Q: The target is a DUF2835 domain-containing protein from Gammaproteobacteria, possibly a single domain of it. What site does this 78-residue minibinder occupy?

Target: MNEIIVDLRISSDEYLKLYQGVARVVSVRARDGRRVQFPASILQPWVSREGIRGCFRIRFNDAGKLQDIQRLG

Starting binder: DPVYRIQESESREMYDRLADRFLAEAKNKRDMLEGFKEFRKYLLENGADKDPDGREAISSAETLIEMLEDLLEKEANQ

Backbone model:
């Protein structure tokens, strides 16, 4: 089981630009320095009118498949 | 520097691809708003609310509709 922690601060305008793109992918650097890409859809439970803001723990298996996501703050 | 790619479930991916069809011709926020409204309507008409990932897609579309309505209203008041 692999784990990353990401800090996200995506405005509503930035979030909408994802729907104008081909892949709809969030690209960020995790707290441990790893570059991570994931579908914006995994964040859907935390999307608000103002976009996405928070710290998230994302767990995935060795094949790269999402297992769990939790907002930490 | 490697990039770690996280994959979502096949079910969620299907809903993402379906949403893309409703947004394919969108050129501005007004187009996107109408696209999400039609997407939400399509999901409800086809029983997506009976599937957990479908309920999430409906909820997400509702949030995006509210987001777009707020942004368009602010632009109209400028």
């Amino acid at each position: 089981m692999n784990e990353i922690i990401v800090d996200l601060r995506i405005s509503s305008d930035e979030y909408l630009k994802l729907y104008q793109g081909v892949a709809r992918v969030v690209s960020v650097r995790a707290r441990d320095g790893r570059r991570v890409q994931f579908p914006a859809s995994i964040l859907q439970p935390w999307v608000s009118r103002e976009g996405i803001r928070g710290c998230f723990r994302i767990r995935f298996n060795d094949a790269g498949k999402l297992q769990d996501i939790q907002r930490l703050g | 520097d490697p990039v770690y790619r996280i994959q979502e479930s096949e079910s969620r991916e299907m809903y993402d691809r379906l949403a893309d069809r409703f947004l394919a011709e969108a050129k501005n926020k007004r187009d996107m708003l109408e696209g999400f409204k039609e997407f939400r309507k399509y999901l409800l008409e086809n029983g997506a609310d009976k599937d957990p990932d479908g309920r999430e897609a409906i909820s997400s579309a509702e949030t995006l509709i509210e987001m777009l309505e707020d942004l368009l209203e602010k632009e109209a008041n400028q």

A: The site spans strands, helices and loops. The binder's strand pairs with the target's at Arg35 and Gln37, while its three helices cover the surface around target Tyr19, Ser41 and Gln44. All structures and binding effects here are computed, and none has been tested experimentally.

Q: What does the first step, Y4I+Q7E, do?

A: Predicted binding is about the same, so the starting design stays. In the binder's strand, Ile4 keeps tyrosine's backbone hydrogen bonds and adds contact with target Val36 and Phe60. In the following loop, Glu7 gains a salt bridge to target Lys65. Extra contacts alone need not improve a design.

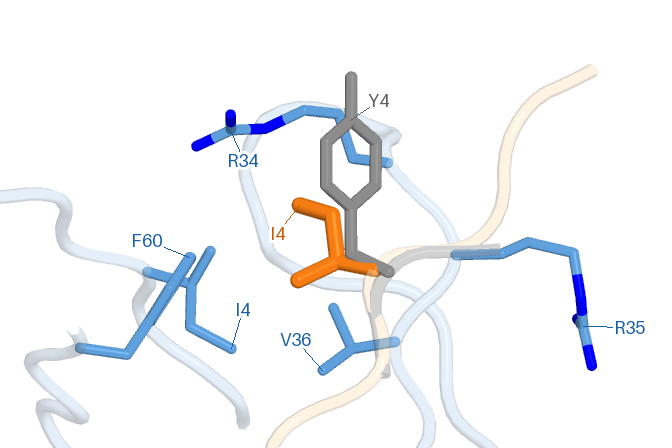
Y4I, with the old side chain gray, the new one orange, and target residues including Arg34, Val36 and Phe60 blue. In every panel, a dashed line is a polar contact in that particular model; the text follows the consensus of the predictions, so the two can differ.

Q: What about D16Y+E66W?

A: That is a large predicted loss, and it is dropped. Asp16, in the binder's first helix, hydrogen-bonds with target Arg24 and Ser41, whereas tyrosine only rests against target Ser41 and Gln44. In the third helix, Trp66 meets target Arg49 as glutamate does, but without a complementary charge. Removing either acid near an arginine could be costly.

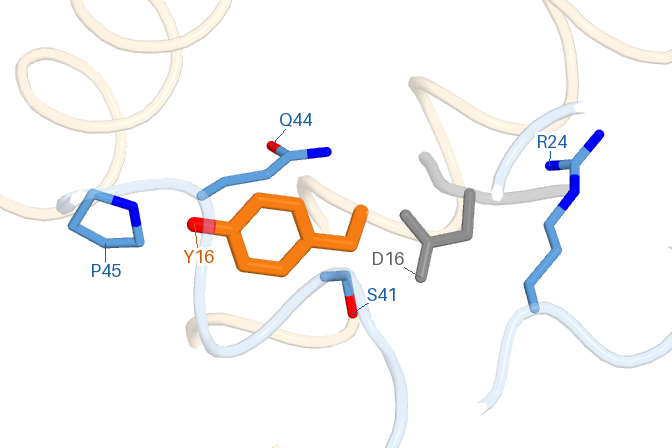
D16Y beside target Arg24, Ser41 and Gln44.

Q: And D1E+S60A?

A: The prediction hardly moves, so neither is kept. At the binder's tip, Glu1 preserves the salt bridge to target Arg29 and also touches Arg35. In the third helix, Ala60 meets target Gln44 just as serine does, suggesting that the serine hydroxyl contributes little.

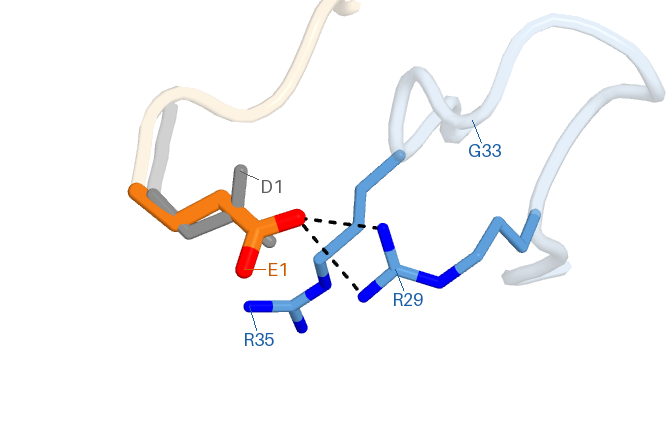
D1E near target Arg29 and Arg35.

Q: How does M32Y+S60R fare?

A: It is less likely to bind, by the model, and is set aside. Met32, in the binder's second helix, lies across target Leu16, Tyr19 and Gln20, but the more rigid tyrosine retains only Gln20. Binder Arg60 adds contact with target Ser41, while binder Lys29 loses its salt bridge to target Asp13. Either mutation could be responsible.

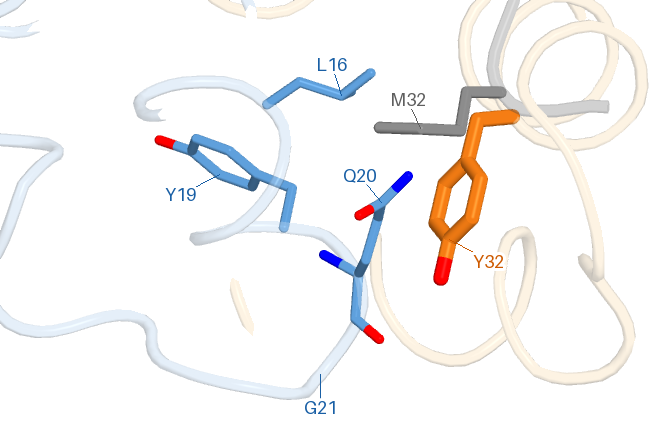
M32Y with target Leu16, Tyr19 and Gln20.

Q: What comes of P2R+S60W?

A: A predicted gain makes this the best design so far. Where binder Ser60 touches only target Gln44, tryptophan also lies against Tyr19 and hydrogen-bonds to Tyr15. A broad ring with a hydrogen-bond donor plausibly suits those target tyrosines. Binder loop position 2 only grazes target Arg35 either way, so Trp60 seems the likelier cause, though it is not isolated.

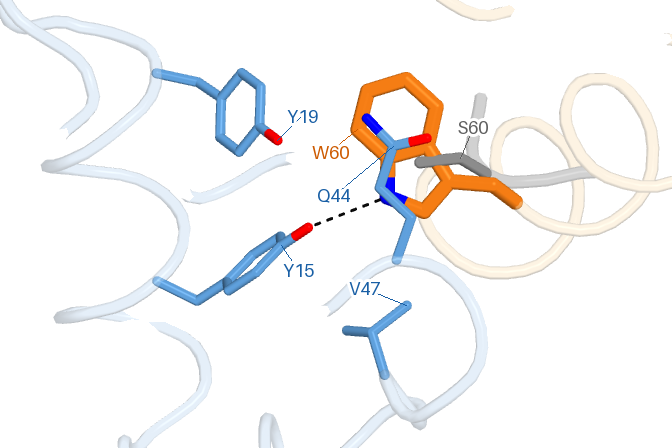
S60W among target Tyr15, Tyr19, Gln44 and Val47.

Q: Building on that, what does D1H+I6M do?

A: It leaves predicted binding level and is not adopted. Neither residue at binder position 1 holds a steady contact here. In the strand, Met6 keeps the backbone pairing and target Phe60, trading target Val36 and Leu66 for Ile4, Phe38 and Ile58. This hydrophobic patch appears to accept a flexible substitute.

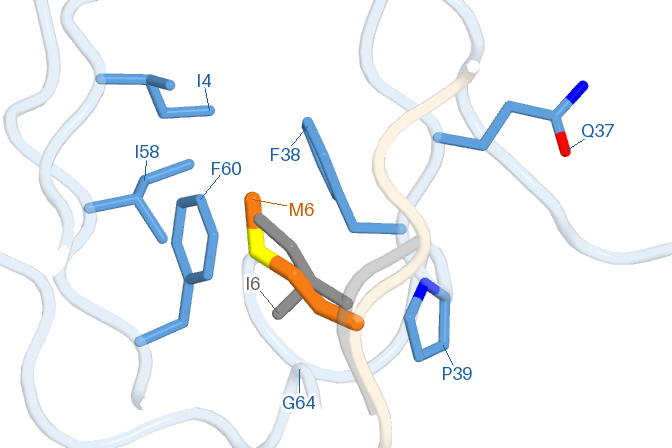
I6M with target Ile4, Phe38, Ile58 and Phe60.

Q: And R2Y+W60Y?

A: The model sees no real difference, so binder Arg2 and Trp60 remain. Tyr2 adds a backbone hydrogen bond to target Arg35 and contact with Arg34. Tyr60 hydrogen-bonds to target Tyr15 and Tyr19 and touches Gln44 and Val47, suggesting that another polar aromatic can do tryptophan's job.

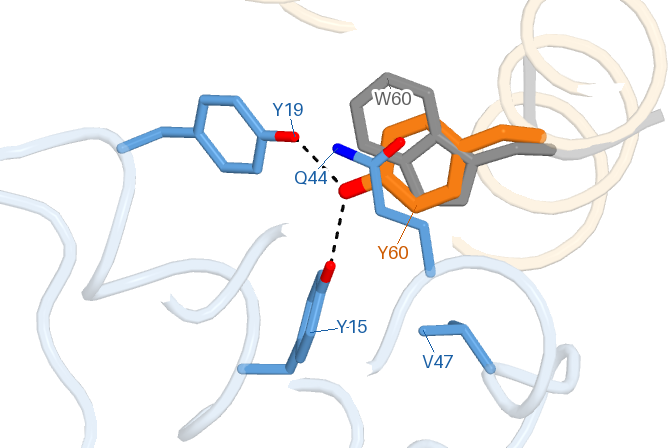
W60Y amid target Tyr15, Tyr19, Gln44 and Val47.

Q: What happens with Q7R+K29R?

A: Expected binding holds steady, and neither carries forward. Binder Arg7 retains the backbone hydrogen bonds to target Gly64 and Leu66, which need no particular side chain, and adds contacts with Ala63 and Lys65. In the second helix, Arg29 simply reproduces lysine's salt bridge to target Asp13.

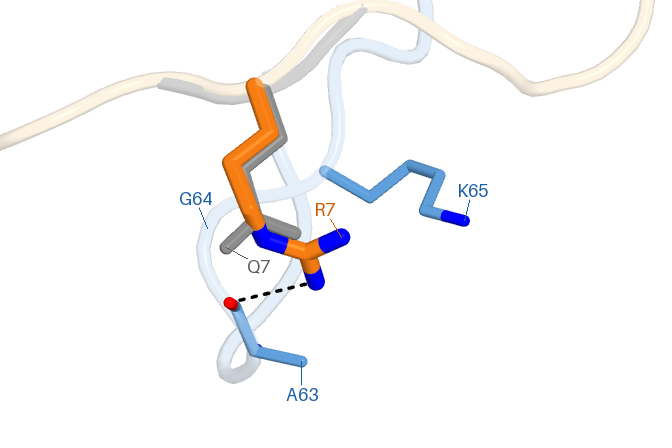
Q7R alongside target Ala63, Gly64 and Lys65.

Q: How about R5P+M67R?

A: The predicted loss is large, and the pair is discarded. The model cannot place this binder reliably, so any explanation rests on the old contacts. Binder Arg5 hydrogen-bonds to target Gln37, and proline would remove that side chain and might distort the strand. Met67, in the third helix, sits against target Ser12, Tyr15, Leu16 and Arg49, a partly hydrophobic spot where another positive charge may be unwelcome.

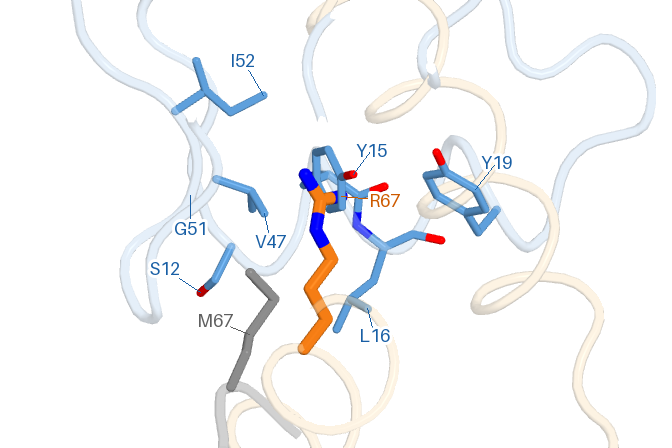
M67R laid onto the earlier design's pose, near target Ser12, Tyr15 and Leu16.

Q: And I6E+M67R?

A: This too is far less likely to bind, by the model, and is dropped with its placement uncertain. Glutamate would put a charge where binder Ile6 meets target Val36, Phe60 and Leu66, and burying charge is usually costly. Since this step and the previous one share M67R, that mutation might explain both, but its partners could also be harmful.

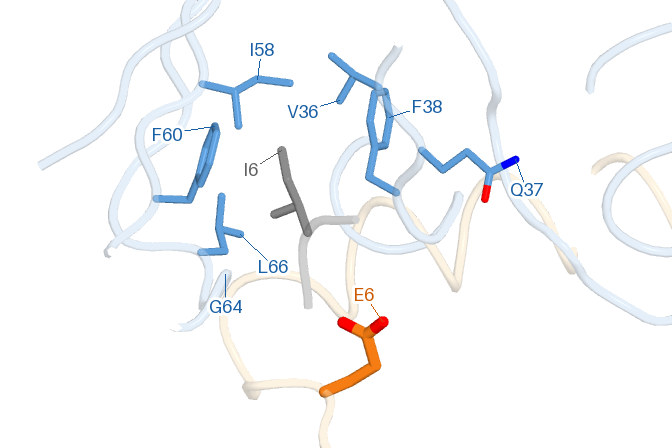
I6E laid onto the earlier design's pose, near target Val36, Phe60 and Leu66.

Q: What does Y4F+D70E give?

A: A predicted tie, leaving the best design so far in place. Binder Phe4 keeps the strand pairing and target Arg34 but loses Phe60. In the third helix, Glu70 maintains aspartate's salt bridge to target Arg49, though the longer acid also approaches the like charge of target Glu50.

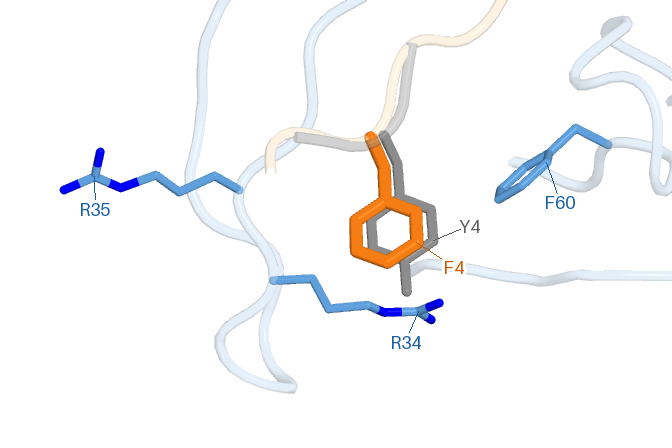
Y4F next to target Arg34, Arg35 and Phe60.

Q: Where does Q7D+W60I lead?

A: To a large predicted loss, so it is rejected. Binder Asp7 keeps the loop's backbone bonds and touches target Lys65. Ile60 retains target Gln44 but gives up tryptophan's contacts with Tyr15 and Tyr19. Since other mutations at binder position 7 appear tolerated, the missing ring is the likelier cause.

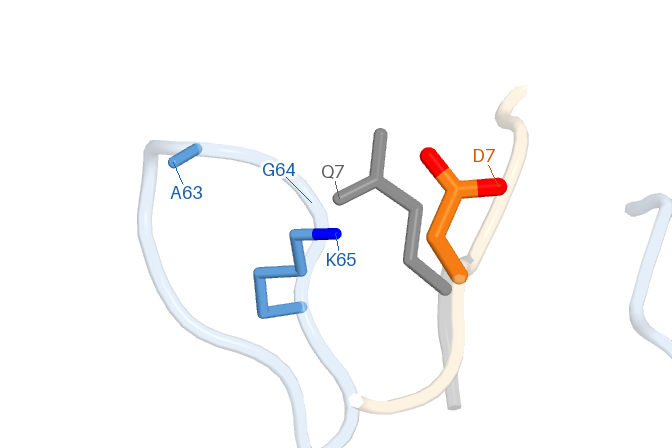
Q7D beside target Ala63, Gly64 and Lys65.

Q: What about L23I+M32R?

A: It is about as likely to bind, by the model, and is not retained. In the binder's first helix, Leu23 only brushes target Tyr19, and isoleucine makes no lasting contact. Arg32 replaces methionine's packing with a hydrogen bond to the backbone of target Tyr19, which may compensate.

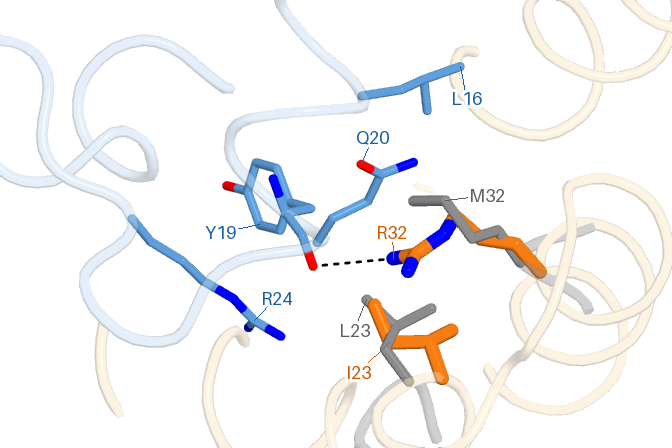
M32R and L23I with target Leu16, Tyr19, Gln20 and Arg24.

Q: And L23M+L64M?

A: This is more likely to bind, by the model, and becomes the best design so far. The mutated residues' contacts don't explain why: binder Met23 still just skims target Tyr19, and Met64, in the third helix, keeps target Tyr15 but loses Val47. Elsewhere, binder Asp16 and Asp20 gain hydrogen bonds to target Ser41 and Tyr19, respectively, so the flexible methionines may let the helices settle differently.

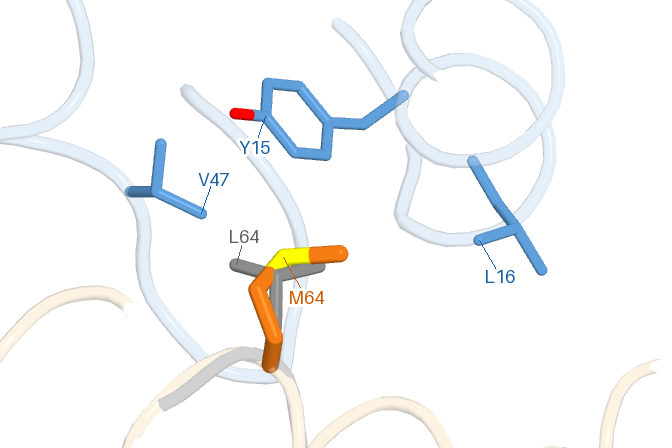
L64M near target Tyr15, Leu16 and Val47.

Q: From there, how does V3I+L71M do?

A: There is no appreciable predicted change, and neither is kept. Just before the binder's strand, Ile3 touches target Arg35 and Gln37 as valine does. Late in the third helix, Met71 extends leucine's contact with target Ser12 to Asp13 and Leu16, without evident benefit.

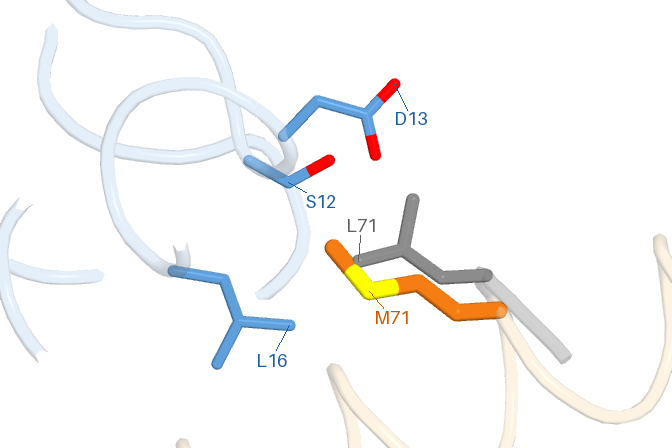
L71M by target Ser12, Asp13 and Leu16.

Q: What is the effect of V3H+M32L?

A: Modelled binding is essentially unchanged, so the design stays as it is. Binder His3 keeps target Arg35 but loses Gln37, while Leu32 keeps target Leu16 and Gln20 but loses Tyr19. Those particular contacts seem dispensable.

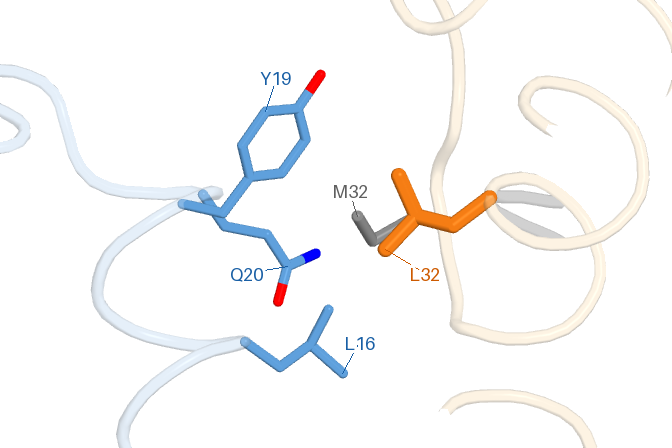
M32L facing target Leu16, Tyr19 and Gln20.

Q: And E8L+E56I?

A: The pair brings a predicted gain and joins the best design so far. In the binder's loop, Glu8 touches target Pro39 and hydrogen-bonds to Ser41, whereas leucine nestles against Ser41 and Ile42. In the third helix, Ile56 rests on target Pro45, which glutamate scarcely reaches. Both replace a charge beside nonpolar surface, so either or both may help.

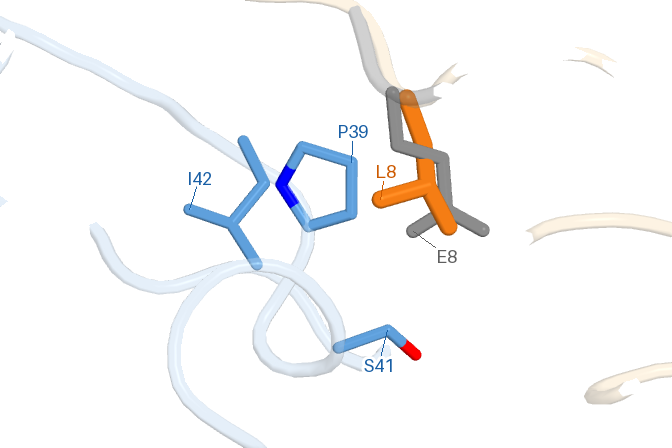
E8L with target Pro39, Ser41 and Ile42.

Q: What does I6F+K29E do?

A: It gives a predicted loss and is not kept. Binder Phe6 holds target Phe38 and Phe60 and reaches Ile4, but loses Val36, Ile42 and Leu66, perhaps because a rigid ring fits less well than isoleucine or methionine. Binder Glu29 loses lysine's contact with target Leu16 and may be repelled by target Asp13. The two effects cannot be separated.

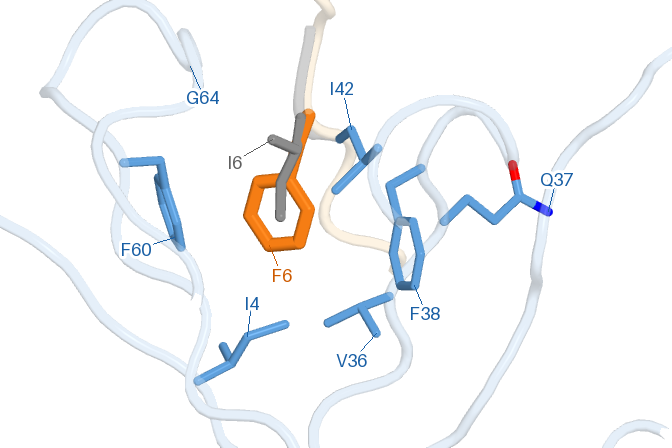
I6F among target Ile4, Val36, Phe38, Ile42 and Phe60.

Q: Which design is best overall?

A: The one carrying P2R+E8L+L23M+E56I+S60W+L64M. It is far more likely to bind than the start, by the model, and its interface is confidently predicted.

Final binder: DRVYRIQLSESREMYDRLADRFMAEAKNKRDMLEGFKEFRKYLLENGADKDPDGRIAISWAETMIEMLEDLLEKEANQ

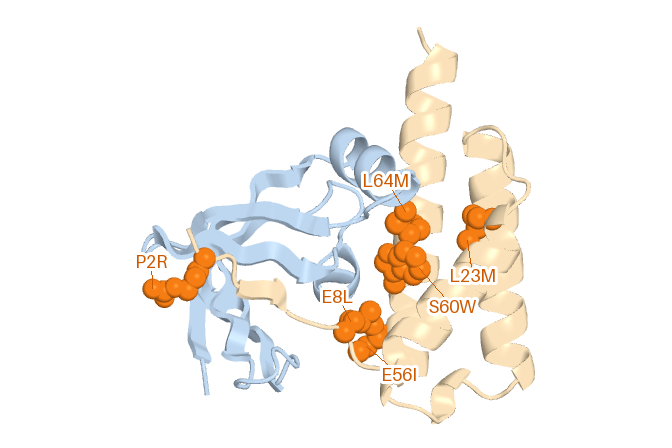
The final complex, with the target pale blue, the binder pale orange and side chains that differ from the start as orange spheres.

Q: So what does this target want from a binder?

A: The predictions favor backbone pairing through binder positions 4, 6 and 7, with isoleucine or methionine at 6 against the target's hydrophobic patch around Phe60. They favor tryptophan or tyrosine at 60, reaching target Tyr15 and Tyr19. Nonpolar residues at 8 and 56, facing target Ile42 and Pro45, are favored as a pair, as are methionines at 23 and 64. The best design also keeps Asp16 for hydrogen bonding, acids at 20 and 70 opposite target Arg24 and Arg49, and Met67 against target Tyr15.

Binder positions 1 to 3 look permissive. The predictions argue against proline at 5, glutamate or phenylalanine at 6, losing the ring at 60, arginine at 67, and aromatics replacing the acids at 16 and 66, and they cast doubt on Glu29 and Tyr32. Each warning comes from paired mutations, so the blame on any single residue remains an inference.